# Shaping a nanobody against an HNH endonuclease

An exposed strand poses a double chemical problem: its backbone offers hydrogen bonds that demand precise geometry, while its side chains may call for very different partners. This site on an HNH endonuclease from Burkholderiaceae mixes aromatic, aliphatic and charged groups, and a binder must compensate for the water it displaces from the polar ones.

The target sequence: MGGLRRYAIFRVTTKGRGDVWMRVAESERQRSVVEVDAKRFLDAWRGPKSSHPEIAHLDKAGWKNDYKFHQAEDGFRPGWSNPVPLAEVNAGYWIDGVQDQHITASGRFVRWIWRAFPRRTPTALEPERQPYISFTNGITRTIWLLVAGAERFPVTCGSDDAAILHHFVGTADSVPCPVSNLVPDIGHIERLEQNRAFHEKLEAHGLPVWLA

The starting nanobody: EVQLVESGGGLVQPGGSLRLSCAASGFTFSNSIDYWVRQAPGKGLEWVSEIESSSGSTKYPQSVRGRFTISRDNAKNTLYLQMNSLRPEDTAVYYCAKRDYVEVGNIYIVLEEVRGQGTLVTVSS

Structure prediction before any mutation:
Amino acid sequence: MGGLRRYAIFRVTTKGRGDVWMRVAESERQRSVVEVDAKRFLDAWRGPKSSHPEIAHLDKAGWKNDYKFHQAEDGFRPGWSNPVPLAEVNAGYWIDGVQDQHITASGRFVRWIWRAFPRRTPTALEPERQPYISFTNGITRTIWLLVAGAERFPVTCGSDDAAILHHFVGTADSVPCPVSNLVPDIGHIERLEQNRAFHEKLEAHGLPVWLA
Amino acid sequence: EVQLVESGGGLVQPGGSLRLSCAASGFTFSNSIDYWVRQAPGKGLEWVSEIESSSGSTKYPQSVRGRFTISRDNAKNTLYLQMNSLRPEDTAVYYCAKRDYVEVGNIYIVLEEVRGQGTLVTVSS
């Protein structure tokens, strides 16, 4: 509140609570936003390498009994005027079905070891990458969205994680988006308005509204 | 730049009414959320009303619902807050704010958010 601030607001639809509003701010410019599919996200979060398994595996009643659940409820109450910050997640992968892996002196996995030890065959025909999810922040708002029945919602992650996260749990009709594209400088904002039909559809009152 | 100036604050007895005004000057966008927040002595900011410029949709927290009414005159670029049935707990500095945006799908890119300097409302007998 107060002064010039840059951020983007996301409308998130829930089955039980209607539309709720979330935000990402200029302070997160180095991160990216990924829209996740709620079911795929929860499945990945419940996977064996993900953080906070004791929370991830609760049912909806267990999530509602979390003492912080009321904090998320209160946070979502103001709506548009005070949107809830996006959760901050990390994502990576691990390889399922490969029982013998060696790290070279350089610290890299070496597939040639499987061929150098012909007496051992991997139990999987090809390595399958399995996701893992961890939270830097935002577990409580995430479980609130899941309880509320959001089928998709945005999260932030490190930009290096964004392609991995989207690949495993992203919505099919979205792509990862750098926060810097959503909270631009003034010149960038002017280009976004020029490239959108925003002024013609939403402001049919005269000259286009231009940024200073 | 956009500038907001609040007026209409003052001393009023419980049960009384005040109408706050917020005049916007400078370049403004027609797509905005305009809102009022207040700060009681020693407390944090509390949201008290909002109006979405294109739809005219309004929202209020339970603490003021039925007593406060937000409105906007687009031709005069002025936001209003009608406060009725005032109570001592409504004593605060009231700020208006304006958040201009561009909508892209479900994403609202905030172009500018400005807040006025505030106007004091004191409700006491």

Numbering runs sequentially along each chain, without an antibody numbering scheme. Every structure and binding change here is a computational prediction, not an experimental observation.

At the start, Asn106, Tyr108 and Val110 in the binder's third hypervariable loop, CDR3, pair backbone to backbone with target Arg11, Ile9 and Tyr7, respectively. Binder Ile33, Tyr101 and Tyr108 gather around Trp80 in a target loop. This design is the first running best, and each candidate mutates the running best of the moment.

Candidate 1. Phe27Tyr, Arg99Ser and Glu103Gln versus the running best: stronger predicted binding. In CDR3, Arg99 reaches target Tyr7, Ile9 and the backbone of Trp80 and Ser81, whereas the small serine touches and hydrogen-bonds to Trp80. The binder shifts, bringing its Tyr35 and Val110 against that tryptophan too, which may explain the gain. Binder positions 27 and 103 make little or no contact. All three mutations carry forward.

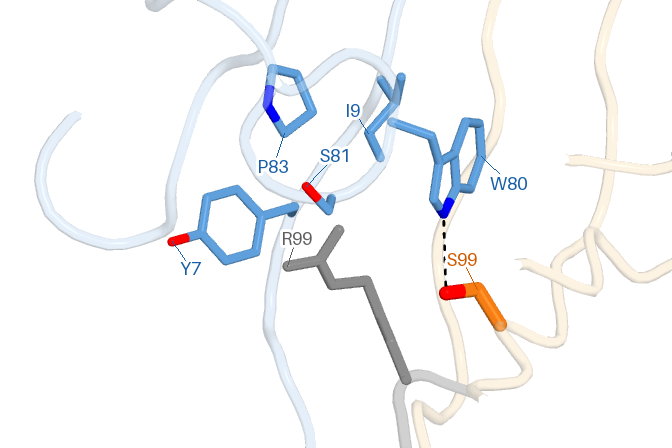
Arg99Ser near target Tyr7, Ile9, Trp80 and Ser81, with the old side chain gray, the new one orange and target residues blue. Here and below, any dashes link polar atoms that lie close in one sampled model; the text counts only contacts that most of the models share.

Candidate 2. With Tyr35Ile, Val102Tyr and Leu111Lys, the binder is predicted to bind far less avidly. No reliable placement emerges, so the new contacts are unknown. Of the replaced residues, only Tyr35 in CDR1 makes substantial contact, against target Trp80 and Ser81, so losing its ring is a plausible cause.

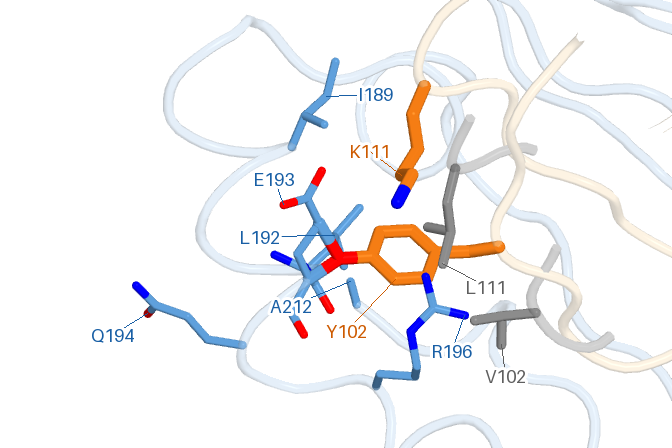
Val102Tyr and Leu111Lys, shown with target Ile189, Leu192 and Glu193.

Candidate 3. For binding to the target, Ile33Met with Asn106Tyr is predicted to be highly beneficial. Met33 keeps isoleucine's contacts with target Trp21 and Trp80. Tyr106 preserves the backbone pairing with target Arg11 and adds packing against Phe10, Glu35 and Pro154, suggesting that its broad ring covers surface asparagine cannot. Both mutations join the running best.

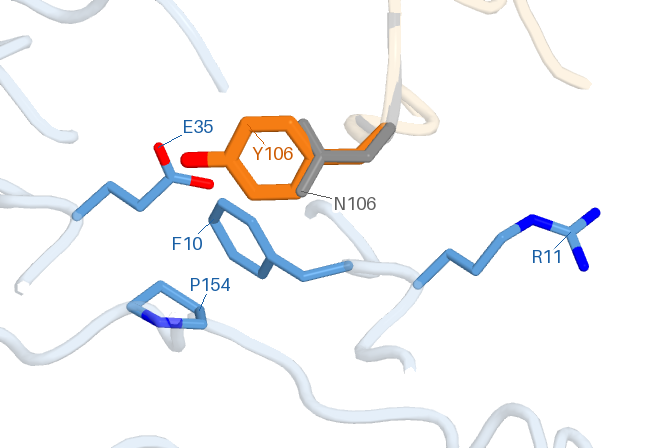
Asn106Tyr beside target Phe10, Arg11, Glu35 and Pro154.

Candidate 4. Tyr106Trp, Tyr108Phe and Val110Thr versus the running best: weaker computed binding. The backbone pairing survives, but Phe108 lacks a hydroxyl and loses the hydrogen bond to target Arg11. Thr110 trades packing against target Tyr7 for a bond to its backbone, while Trp106 bonds to target Glu35 but leaves Pro154. The new polar contacts apparently do not cover the losses.

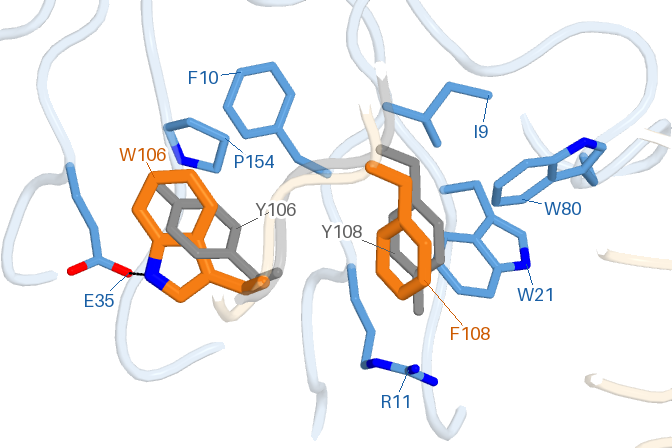
Tyr108Phe and Tyr106Trp among target Ile9, Phe10, Arg11 and Glu35.

Candidate 5. With Asp100Glu, Ile109Met and Glu113Asp, all in CDR3, the binder is expected to bind more avidly. Ile109 touches target Pro184, while the longer, flexible methionine reaches Leu182, Pro208 and Trp210. That hydrophobic contact may outweigh the loss at binder position 113, which keeps its hydrogen bond to target Tyr7 but gives up a salt bridge to Arg5. Binder position 100 has no lasting contact either way. All three mutations are kept.

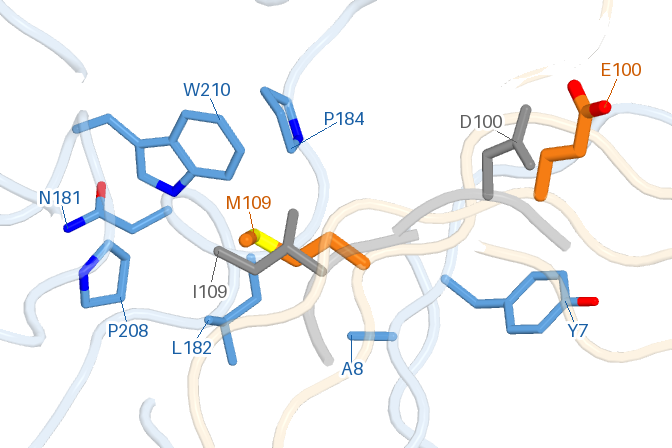
Ile109Met and Asp100Glu with target Leu182, Pro184, Pro208 and Trp210.

Candidate 6. For binding, the combination of Ser99Arg, Tyr106Asn and Met109Leu is predicted to be severely detrimental. Asn106 gives up target Phe10 and Glu35, and Leu109 holds only target Leu182. Arg99 regains target Tyr7 and Ile9, but the binder moves, and its CDR2 residues Glu50 and Glu52 lose a hydrogen bond to target Trp21 and a salt bridge to target Arg11, respectively.

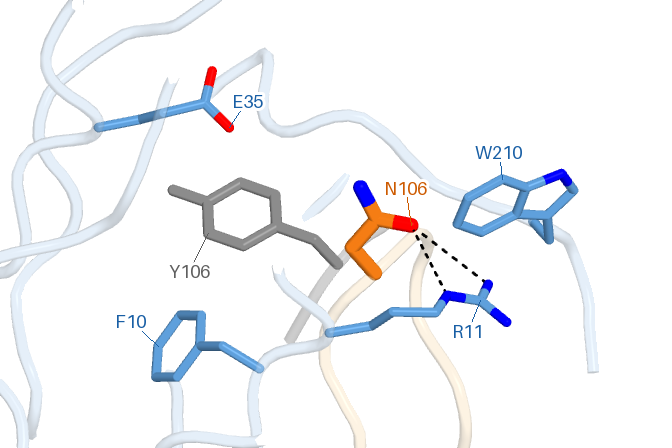
Tyr106Asn near target Phe10, Arg11 and Glu35.

Candidate 7. Tyr106Asn, Met109Tyr and Leu111Val versus the running best: far weaker predicted binding. Asn106 again loses target Phe10 and Glu35. Tyr109, despite its size, meets target Leu182 without Pro208 or Trp210, so shape may matter more than bulk here. Val111 gives up only glancing contacts.

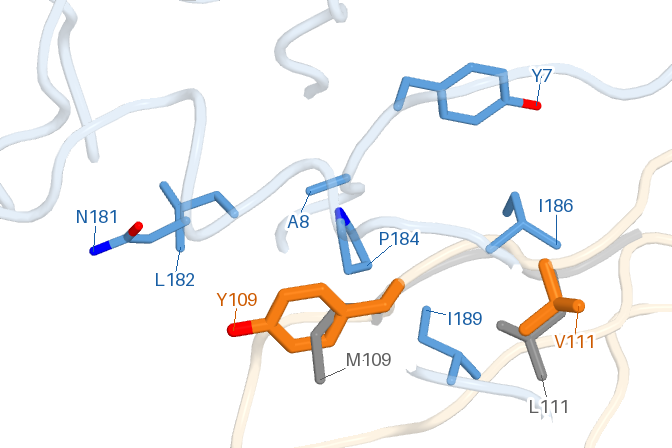
Met109Tyr and Leu111Val with target Leu182, Pro184 and Ile189.

Candidate 8. With Ser99Phe and Tyr106His, the modelled binder holds the target far less avidly. Phe99 rests against target Ile9 and Trp80 but cannot make serine's hydrogen bond. His106 still bonds to target Glu35 but loses the packing there and on Phe10. The binder resettles, gaining contacts through its Met109 and Leu111 while breaking the polar links from its Glu50 and Glu52.

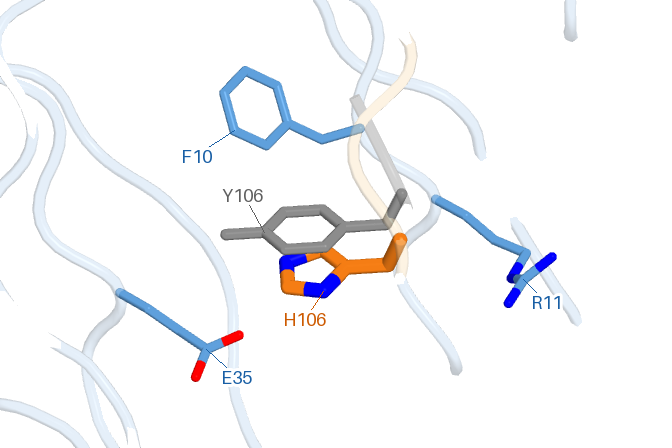
Tyr106His beside target Phe10, Arg11 and Glu35.

Candidate 9. For binding, Ile107Tyr with Asp113Glu is computed to be highly detrimental. Tyr107 touches target Phe10 and Leu182, as isoleucine does, and Glu113 recovers the salt bridge to target Arg5 but loses its bond to Tyr7. The binder shifts and its Met109 leaves target Trp210, perhaps to accommodate the larger ring.

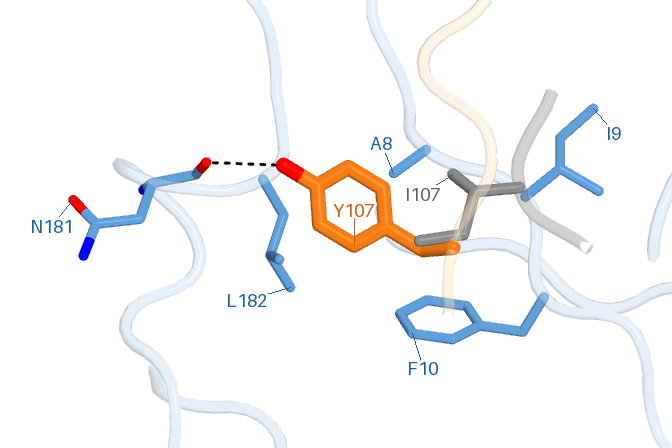
Ile107Tyr near target Phe10 and Leu182.

Candidate 10. Met33Tyr and Leu111Val versus the running best: much weaker in the prediction. Tyr33 still lies against target Trp21 and Trp80, and Val111 meets target Glu193. The clearer losses lie elsewhere: binder Glu50 and Glu52 let go of target Trp21 and Arg11, possibly because the rigid ring disturbs their approach.

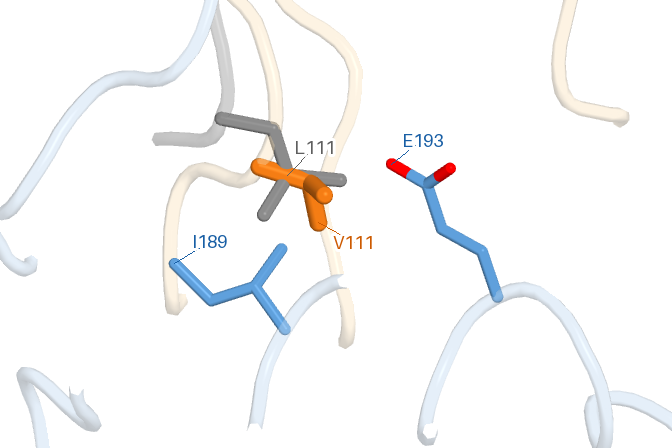
Leu111Val with target Ile189 and Glu193.

Candidate 11. With Met33Tyr and Ser99Ala, the binder is expected to bind far less avidly. Both original residues touch target Trp80, and alanine removes the hydroxyl available to bond with it. The new complex is too uncertain to show which contacts survive.

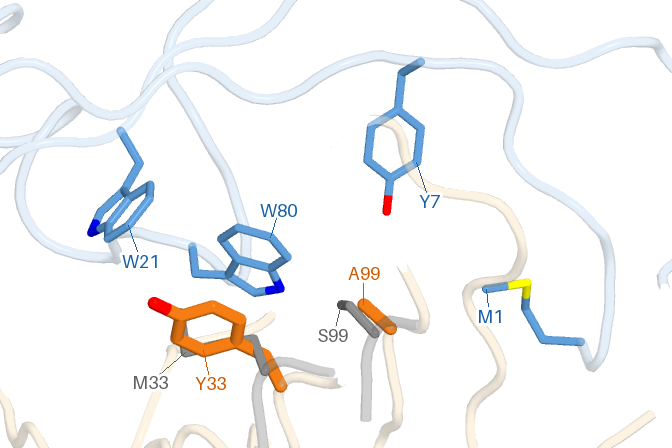
Met33Tyr and Ser99Ala with target Tyr7, Trp21 and Trp80.

Candidate 12. For binding, the set Glu52Thr, Ile107Val and Leu111Glu is predicted to be strongly detrimental. Threonine cannot keep the salt bridge to target Arg11, and valine offers less hydrophobic surface to target Phe10 and Leu182. Without a dependable structure, these remain possible explanations.

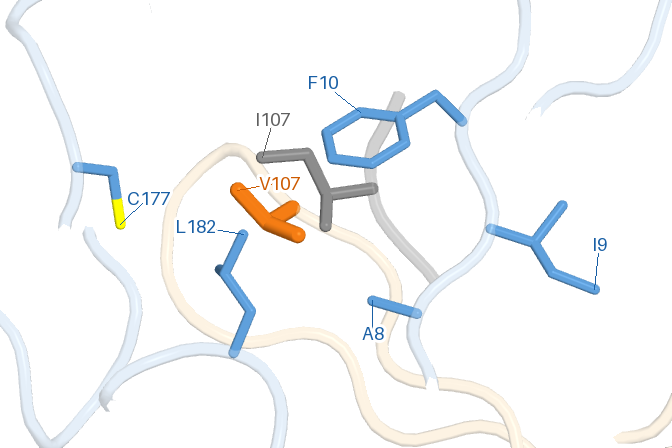
Ile107Val, overlaid on the earlier design's pose, near target Phe10 and Leu182.

Candidate 13. Phe29Met, Ile107Val and Tyr108Asp versus the running best: far weaker computed binding. The binder's placement is unresolved. Its Phe29 has no stable contact to lose, but Tyr108 nestles among target Ile9, Arg11, Trp21 and Trp80. A short carboxylate probably fills that space poorly and is costly to bury.

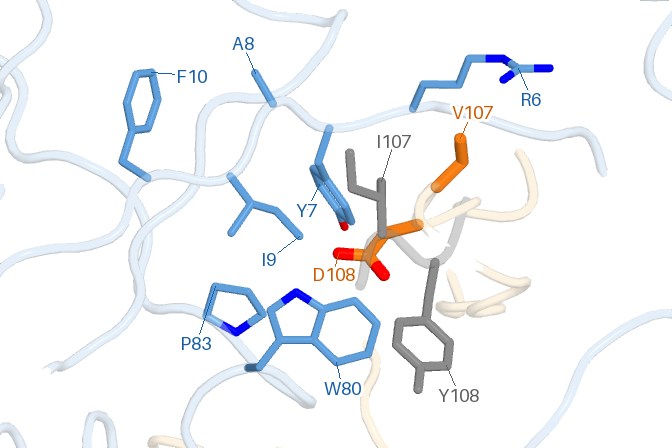
Tyr108Asp and Ile107Val with target Ile9, Phe10 and Trp80.

Candidate 14. With Ser99Asn and Tyr106Phe, the binder is predicted to bind less avidly. Asn99 retains target Trp80 and adds a hydrogen bond to Tyr7. Phe106 keeps target Phe10 but loses Glu35, suggesting a role for the tyrosine hydroxyl. The binder also moves, taking its Met109 off target Trp210.

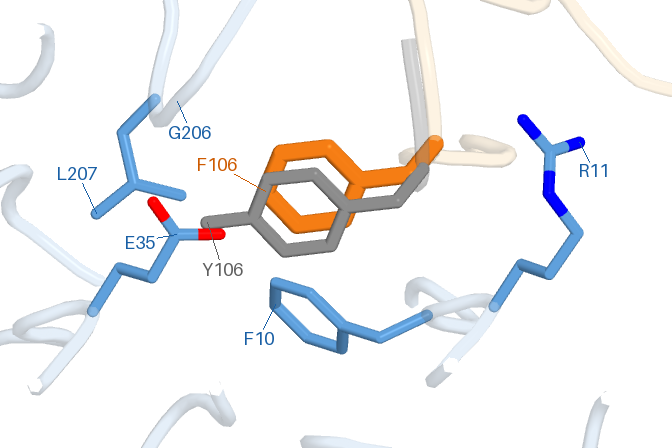
Tyr106Phe beside target Phe10, Arg11 and Glu35.

Candidate 15. For binding, Tyr35Met with Met109Asp is expected to be severely detrimental. One mutation removes a ring from target Trp80 and Ser81; the other puts a charge where methionine meets the target's nonpolar Leu182, Pro208 and Trp210. Either could be costly, and no trustworthy arrangement emerges to separate them.

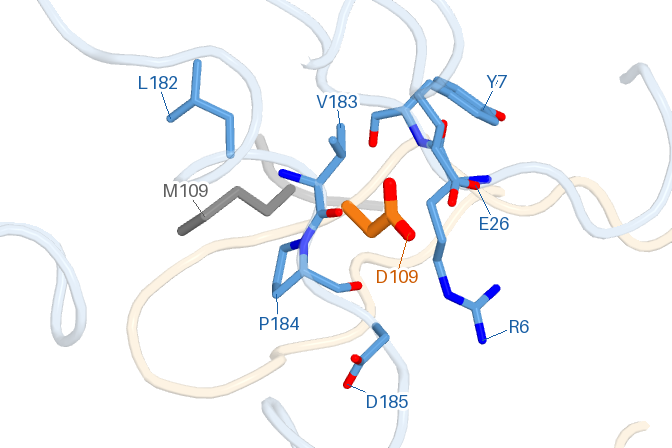
Met109Asp, overlaid on the earlier design's pose, near target Leu182 and Pro184.

Candidate 16. Met33Tyr, Tyr106Asn and Met109Ile versus the running best: much weaker modelled binding. In a shifted complex, Tyr33 retains methionine's partners, but Asn106 loses target Phe10 and Glu35. The branched Ile109 touches target Leu182 and Pro184, apparently falling short of Pro208 and Trp210.

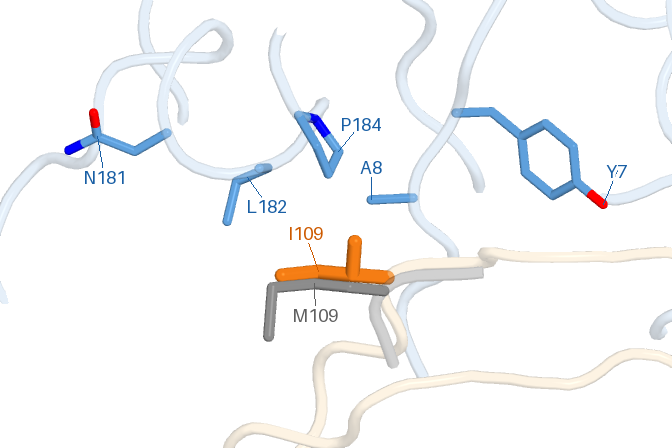
Met109Ile near target Leu182 and Pro184, with the old binder overlaid on the new pose.

Candidate 17. With Tyr101Lys, Tyr106Ile and Tyr108Asn, the binder is computed to bind far less avidly. These mutations strip CDR3 of rings that cover target Trp80, Phe10 and Ile9, along with their hydroxyls. That loss is a likely cause, although the new contacts cannot be assigned reliably.

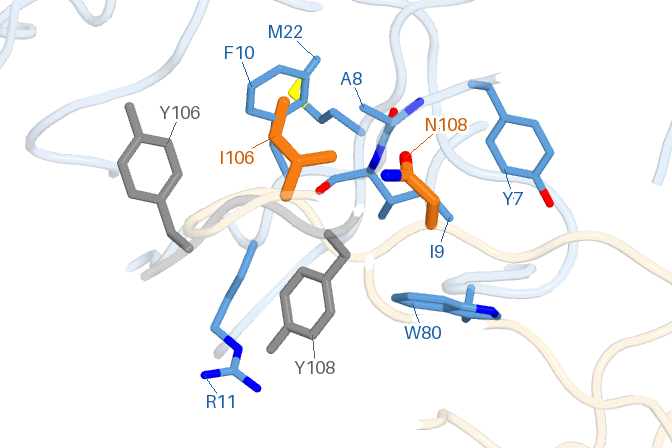
Tyr108Asn and Tyr106Ile, overlaid on the earlier design's pose, with target Ile9, Phe10, Arg11 and Trp80.

Candidate 18. For binding, the combination of Tyr35Phe, Glu52Gly and Leu111Ile is predicted to be highly detrimental. Phe35 keeps target Ser81 but loses Trp80, and Gly52 has no side chain to pair with target Arg11. Ile111 finds target Arg191, but the repositioned binder loses contacts with target Trp21 and Asp19.

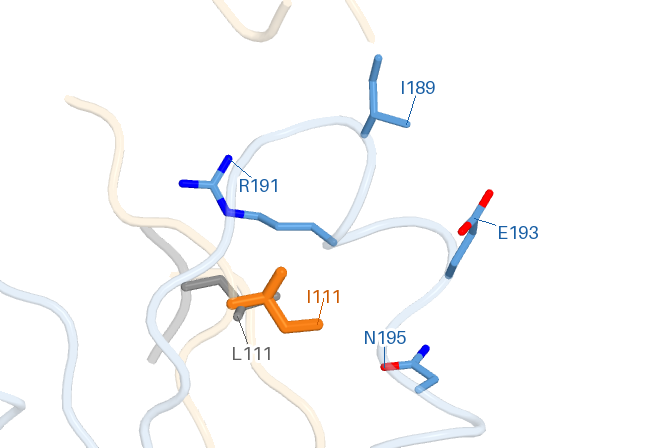
Leu111Ile among target Ile189, Arg191 and Glu193.

The overall best is candidate 5, predicted to bind far more strongly than the start, with a confidently modelled interface. It carries Phe27Tyr, Ile33Met, Arg99Ser, Asp100Glu, Glu103Gln, Asn106Tyr, Ile109Met and Glu113Asp.

Its sequence: EVQLVESGGGLVQPGGSLRLSCAASGYTFSNSMDYWVRQAPGKGLEWVSEIESSSGSTKYPQSVRGRFTISRDNAKNTLYLQMNSLRPEDTAVYYCAKSEYVQVGYIYMVLEDVRGQGTLVTVSS

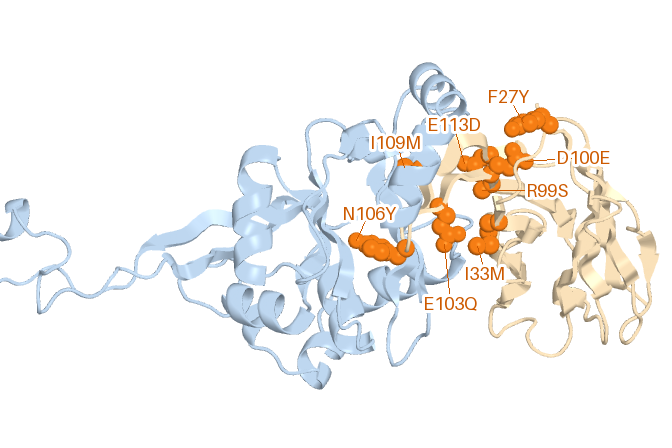
The final complex, with the target pale blue, the binder pale orange and side chains that differ from the start as orange spheres.

What does this target want? Every candidate changes several residues, so individual preferences are inferences. The predictions favor a CDR3 that pairs its backbone with the target strand through positions 106, 108 and 110. Tyrosine suits 106 and 108, combining ring packing with hydrogen bonds to target Glu35 and Arg11, respectively. Branched hydrophobic residues suit the neighboring positions, Ile107 and Val110, while a flexible Met109 reaches target Leu182, Pro208 and Trp210.

Around target Trp80, the predictions favor a small, polar Ser99, a pliable Met33 and aromatic Tyr35 and Tyr101 on the binder. They also favor keeping the binder's acidic Glu50 and Glu52 within reach of target Trp21 and Arg11. They disfavor designs with bulky rings at binder positions 33, 99 or 107, acidic residues at 108 or 109, or replacements for the interface tyrosines, even by close aromatic relatives.